Edits to a nanobody directed at a Lacticaseibacillus HTH cro/C1-type domain-containing protein

The starting design was a 121-residue nanobody that sat against helices and adjoining loops of the target, using all three complementarity-determining regions (CDRs) and part of its framework. All structures were computed, and the binding changes reflect a model's assessment of each variant's interface rather than measurements. Residues are numbered sequentially along each chain, not by an antibody scheme.

Target sequence: MARNPETPQDRENKAIIKQRLNRLLLANHTTQAKLSDDTHIPRSTLTGYFKGTTTPNATNVAKLASFFGVNKGAIDPRYVQTGTTAVDLADDQPAVQYQGQPLSRAELQLVRRVLEKARQ

Starting nanobody: QVQLVESGGGLVQAGGSLRLSCAASGFTFSVLQFHWYRQAPGKEREWVAAIGRNKGFIHYADSVKGRFTISRDNAKNTVYLQMNSLKPEDTAVYYCNVKQWRDSGRIYDYWGQGTQVTVSS

Here is the predicted structure of the unmutated complex.
Amino acid sequence: MARNPETPQDRENKAIIKQRLNRLLLANHTTQAKLSDDTHIPRSTLTGYFKGTTTPNATNVAKLASFFGVNKGAIDPRYVQTGTTAVDLADDQPAVQYQGQPLSRAELQLVRRVLEKARQ
Amino acid sequence: QVQLVESGGGLVQAGGSLRLSCAASGFTFSVLQFHWYRQAPGKEREWVAAIGRNKGFIHYADSVKGRFTISRDNAKNTVYLQMNSLKPEDTAVYYCNVKQWRDSGRIYDYWGQGTQVTVSS
Repeated sequence: MARNPETPQDRENKAIIKQRLNRLLLANHTTQAKLSDDTHIPRSTLTGYFKGTTTPNATNVAKLASFFGVNKGAIDPRYVQTGTTAVDLADDQPAVQYQGQPLSRAELQLVRRVLEKARQ
Repeated sequence: QVQLVESGGGLVQAGGSLRLSCAASGFTFSVLQFHWYRQAPGKEREWVAAIGRNKGFIHYADSVKGRFTISRDNAKNTVYLQMNSLKPEDTAVYYCNVKQWRDSGRIYDYWGQGTQVTVSS
């Protein structure tokens, strides 16, 4: 029997968390085994996060964030707070508007080029 | 402006000790992670040790484990590397590194200028 398809948001969240956890593991020169031992998250559960097949629950997001010494939002985009933090226009999808409308990718690239030129 | 300034390098005999320091300035928020890397001539840059804001996160490369001790002073925003029982293969330029992980998924990666450590036989 075919399983119900995941939503586009489900796929995006899994991919982002997978990417961020793998980058954290590499940059911190540690292993999933050590992460499992220190956080008490089972190895099989971590495998799902690192392969992008499952997303962590709130308890496990907190454990992972504590282990790496980062904010939850650095791991899981569901924990990013909007409107209270400076927006970095160099980010892939900055939350910015002009005259009540989000910038298109092309508009953002144009703005970035102007800023880069001005900073020469 | 963000700056990382290493100090404490020098020439030392095998079996000796050195203590490296790295003072971080210009950050508008708490430094999350300090790393030490080293690079010998003709070799790739090699990771040595890391310390997180959380005192429980301390990590060493196998080649230095038991001989090197990383520590930090959060009030001074400074990381230290105590290097004991030095060997000629420890000869390298040692770099301080700060990694700042943003909620947007962006990583800011800051490097010092390096300090030379030379261990003679």

Framework residues Tyr37 and Trp47 met target His29, while CDR1 and CDR2 covered the area around target Asn28, Phe67 and Phe68. In CDR3, Trp101 lay on target Arg23, Leu24, Ala27 and Val70, and the residues after it reached target Arg20, Ala74 and Asp91. Each step was compared with the best design so far, called the parent sequence.

When S104E and R106K were applied in CDR3, binding was predicted to weaken. Ser104 had hydrogen-bonded to target Asp91, and Arg106 had rested on Asp91 while bonding to the Ala90 backbone. Glu104 retained only a backbone bond to target Arg20, Lys106 found no stable partner, and the pose shifted. An acid may be a poor neighbor for Asp91. The parent sequence was kept.

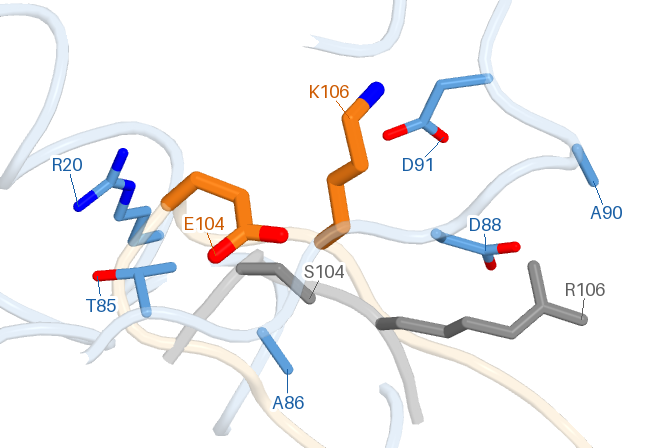
R106K and S104E near target Arg20, Ala90 and Asp91, with old side chains gray, new ones orange and target residues blue. Here and below, any dashes link polar atoms that lie close in one sampled model; the text follows the consensus of the predictions, so the two can differ.

N54P and F57E in CDR2, with R102D in CDR3, disfavored binding in the model and were dropped. Phe57 had packed against target Asn28 and Phe67. Glu57 still reached Phe67 and met Lys34, but lay near target Asp38, where like charges would repel. Positions 54 and 102 had made only glancing contacts. The pose moved, and several CDR3 contacts disappeared.

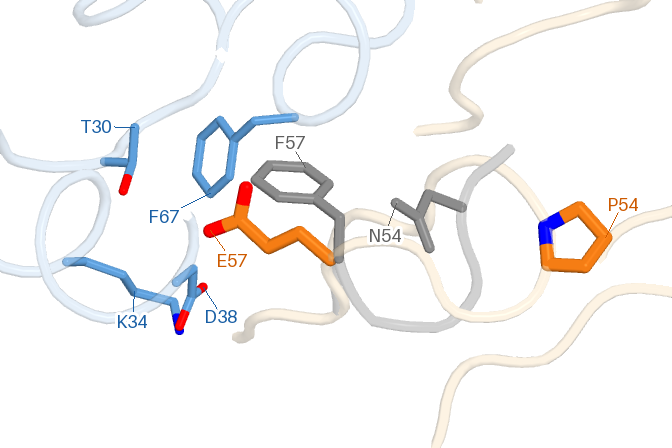
F57E and N54P with target Thr30, Lys34, Asp38 and Phe67, the old binder overlaid on the new pose.

The model suggested that D103K with R106I left affinity lower than before, so neither was retained. Asp103 had fitted against target Gly73 and Val80, with hydrogen bonds to Arg20 and the Ala74 backbone. Lys103 merely grazed these residues, perhaps being too long for the site, and Ile106 lost the arginine's hold on target Ala90 and Asp91.

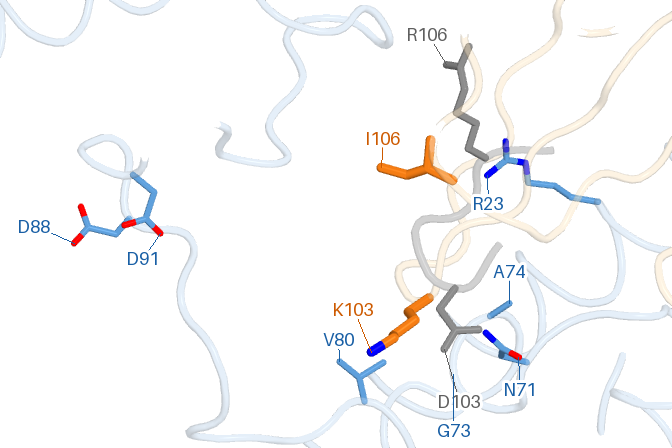
D103K and R106I with target Gly73, Ala74, Val80 and Asp91.

F57Y with G105D was flagged for a large predicted affinity loss and discarded. Phe57 had lain on target Asn28 and Phe67, and the Gly105 backbone had bonded to target Arg23. The variant could not be placed reliably, so no new contacts explained the result. Glycine may permit a CDR3 turn that other residues strain, although the tyrosine could also have contributed.

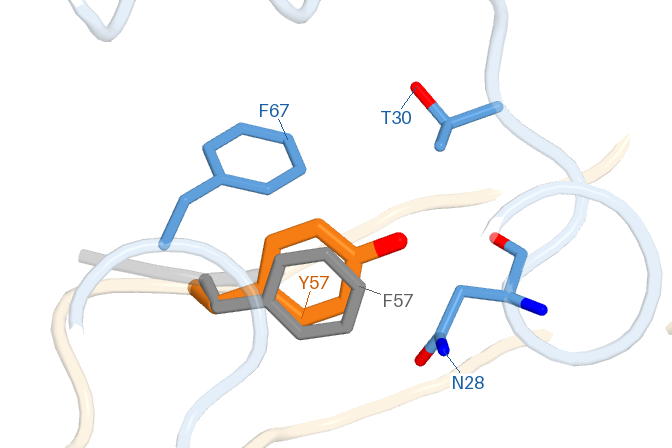
F57Y with target Asn28, Thr30 and Phe67, the variant overlaid on the earlier design's pose.

For N54Q with D103H, the prediction was that binding went down, and the parent sequence stood. Gln54 gave up a faint contact with target Ser66. His103 lost the aspartate's hydrogen bonds and only brushed target Val80, Thr84 and Ala86, again suggesting that this site suited a short acidic residue.

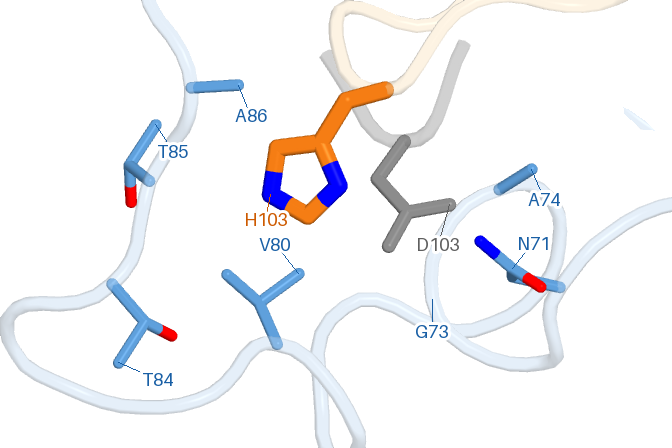
D103H with target Gly73, Ala74, Val80, Thr84 and Ala86.

The variant carrying Q33N in CDR1 and I58T in CDR2 had increased predicted affinity and became the parent sequence. Gln33 had bonded to target Asn28 and the Phe68 backbone, whereas the shorter Asn33 bonded to the backbones of both Phe67 and Phe68. Ile58 had lacked a stable contact, but the Thr58 backbone bonded to target Lys34. Binder Arg53 also settled on target Gly69. The shorter amide may have fitted the helix end more closely, though either edit could have been responsible.

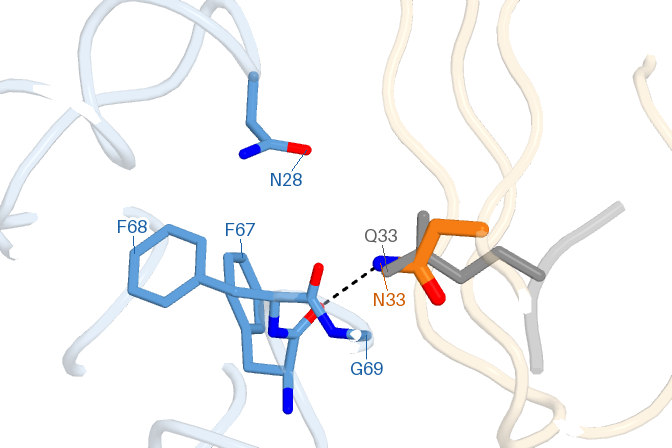
Q33N with target Asn28, Phe67, Phe68 and Gly69.

When R53P in CDR2 was applied with W101F and G105P in CDR3, modelled binding weakened sharply, and all were set aside. Pro53 still lay on target Gly69. Phe101 kept target Leu24 and Val70 but lost Arg23 and Ala27. Pro105 preserved the backbone bond to Arg23, yet binder Asp103 and Ser104 lost their bonds to target Arg20, and Asp103 its bond to Ala74. A rigid proline replacing glycine plausibly distorted the loop.

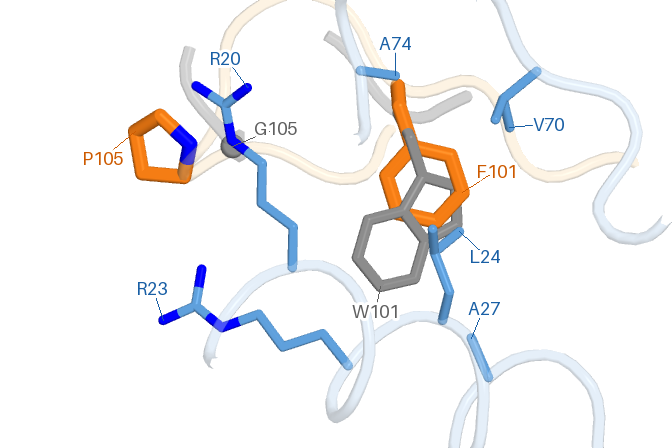
W101F and G105P with target Arg20, Arg23, Leu24, Ala27 and Val70.

F57V and T58A in CDR2 were predicted to disfavor binding and were not kept. Val57 no longer packed on target Phe67 and only skimmed Lys34 and Asp38, while Ala58 lost the backbone bond to Lys34. Valine was probably too small to cover the surface the aromatic ring had occupied.

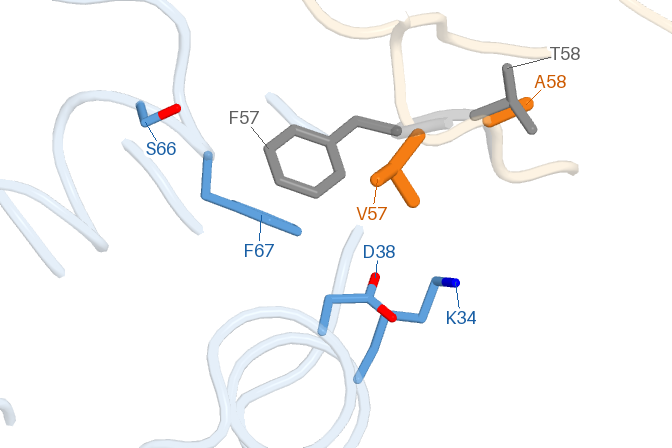
F57V and T58A with target Lys34, Asp38 and Phe67.

The model suggested that L32H in CDR1 with I107E in CDR3 left affinity higher than before, and both were carried forward. Leu32 had no lasting contact in the parent sequence, and His32 lightly touched target Gly69. Ile107 had packed on target Arg23, whereas Glu107 only brushed Arg23 and Ala27. These contacts did not explain the gain, though an acid near arginine may have been electrostatically favorable.

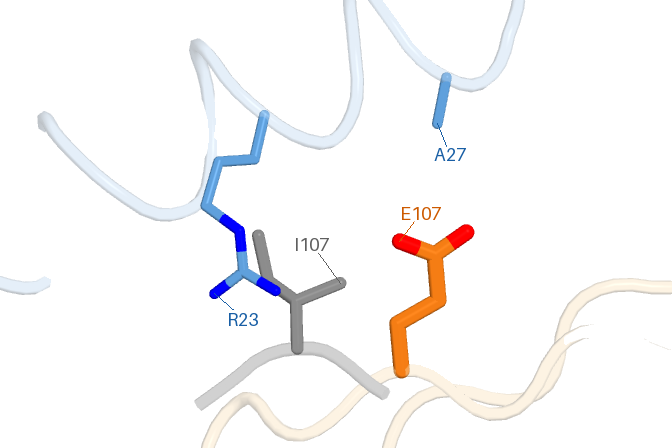
I107E with target Arg23 and Ala27.

T58I with E107I, restoring two starting residues, was flagged for a predicted affinity loss, and the parent sequence was retained. Ile58 lost the backbone bond to target Lys34, which binder Gly56 took up. Ile107 packed on target Arg23 again but offered no complementary charge, and binder Arg102 lost a salt bridge to target Asp88. The result supported Thr58 and Glu107 as a pair without separating them.

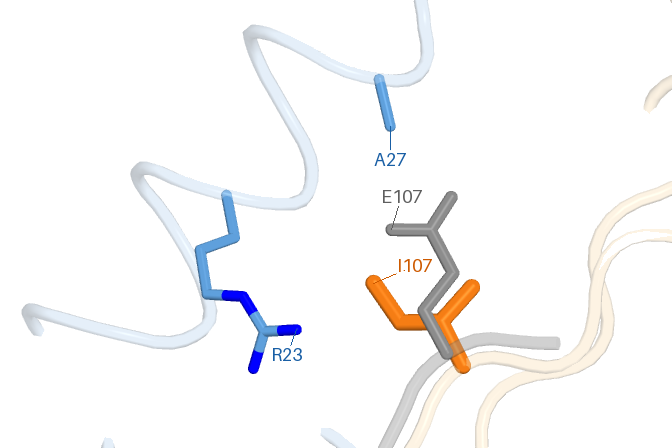
E107I with target Arg23 and Ala27.

For F57W in CDR2 with K99I and W101F in CDR3, predicted binding went up, giving a new parent sequence. Phe57 had rested on target Asp38 and Phe67. Trp57 packed on Asn28 and Phe67 and bonded to the Phe67 backbone, as an indole can and a phenyl ring cannot. Lys99 had packed on target Ala27, which Ile99 only grazed. Phe101 held target Leu24, Ala27 and Val70 but released Arg23, against which Glu107 now packed. Thr58 lost its bond to target Lys34. No edit could be credited alone, but W101F was evidently compatible with a gain.

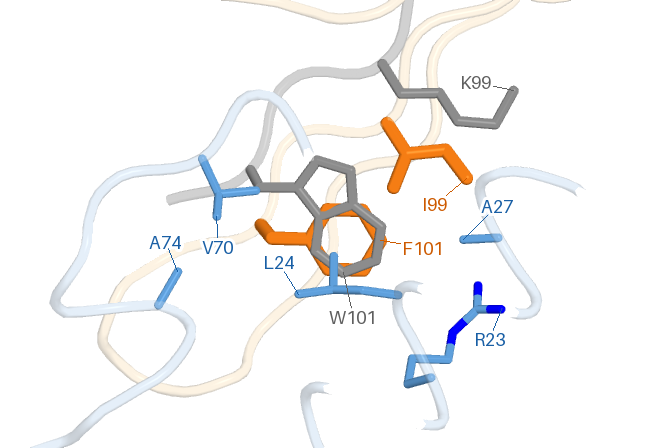
W101F and K99I with target Arg23, Leu24, Ala27 and Val70.

The variant carrying I99L and S104G in CDR3 had decreased predicted affinity and was dropped. Leu99, like isoleucine, lightly touched target Arg23 and Ala27. Ser104 had only grazed target Arg20, whereas Gly104 made backbone bonds to Arg20 and Gly73. However, Asp103 lost its bonds to target Arg20 and Ala74, suggesting that a more flexible loop had traded away a better arrangement.

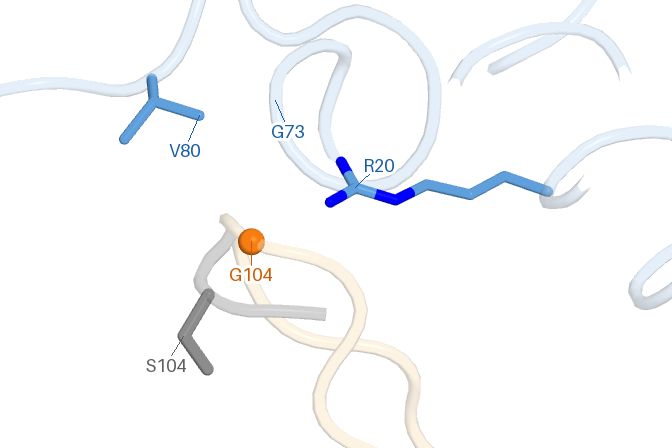
S104G with target Arg20, Gly73 and Val80, the old binder overlaid on the new pose.

When R53A and S104T were applied, predicted binding persisted essentially unchanged, as did the parent sequence. Ala53 gave up the arginine's packing on target Ser66 and Gly69, which therefore seemed dispensable. Thr104, like serine, just reached target Arg20.

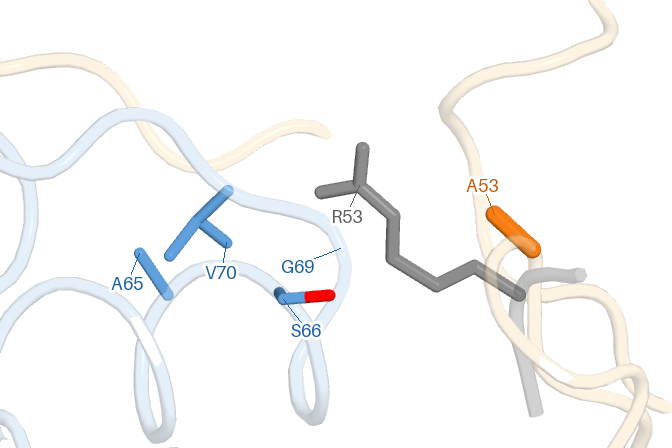
R53A with target Ala65, Ser66, Gly69 and Val70.

V31N in CDR1, with S104T and D109E in CDR3, had a neutral influence on modelled binding, and none was adopted. Asn31 brushed target Gly69 as valine had, Thr104 added a faint contact with target Asp91, and neither acid at position 109 engaged the target.

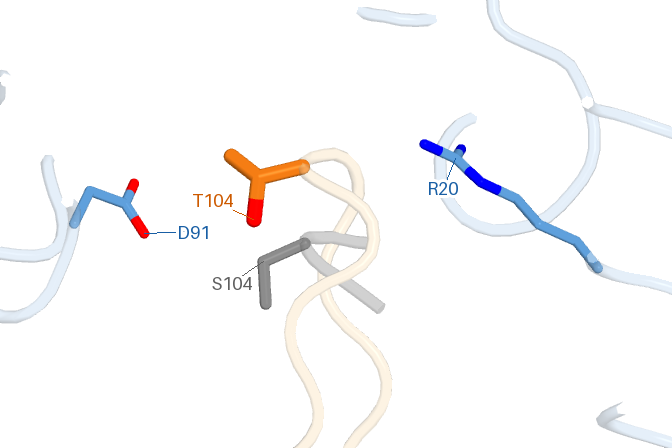
S104T with target Arg20 and Asp91.

The model suggested that V31N and S104T alone left affinity about where it was, so the parent sequence remained. The same light contacts recurred, and a new bond from binder Asn54 to target Ser66 brought no evident benefit. Omitting D109E thus made little difference.

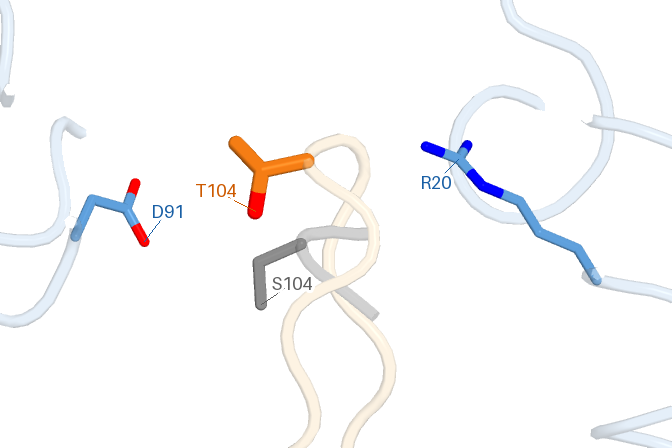
S104T beside target Arg20 and Asp91.

The best design carried L32H, Q33N, F57W, I58T, K99I, W101F and I107E. Its interface was modelled with confidence, and its predicted binding was far better than that of the starting design.

Final nanobody: QVQLVESGGGLVQAGGSLRLSCAASGFTFSVHNFHWYRQAPGKEREWVAAIGRNKGWTHYADSVKGRFTISRDNAKNTVYLQMNSLKPEDTAVYYCNVIQFRDSGREYDYWGQGTQVTVSS

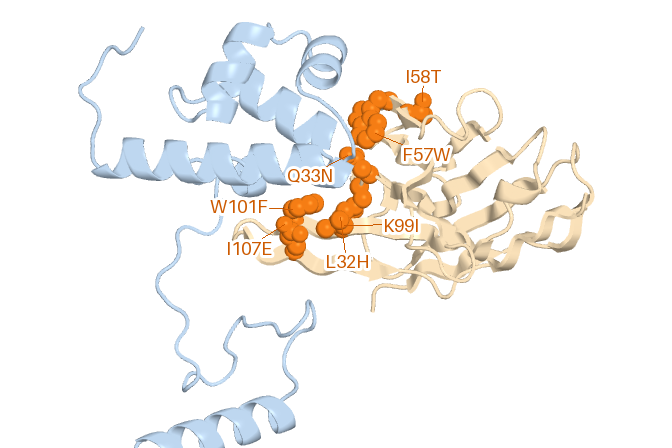
The final complex, with the target pale blue, the binder pale orange and side chains differing from the start as orange spheres.

Although edits were always tested in groups, the predictions favored a consistent interface. Binder position 33 suited a short amide bonding to target Asn28 and the Phe67 and Phe68 backbones, and position 57 a large aromatic, preferably tryptophan, against Asn28 and Phe67. Binder Tyr37 and Trp47 covered target His29, with His59 on target Thr30 and Lys34. In CDR3, the model favored an aromatic at 101 over target Leu24, Ala27 and Val70, aspartate at 103 by target Arg20 and Ala74, and glutamate at 107, which ultimately formed a salt bridge with target Arg23. Binder positions 31, 53 and 109 tolerated some change. The predictions argued against small or acidic residues at 57, lysine or histidine at 103, glutamate or glycine at 104, and replacing Gly105 or Arg106.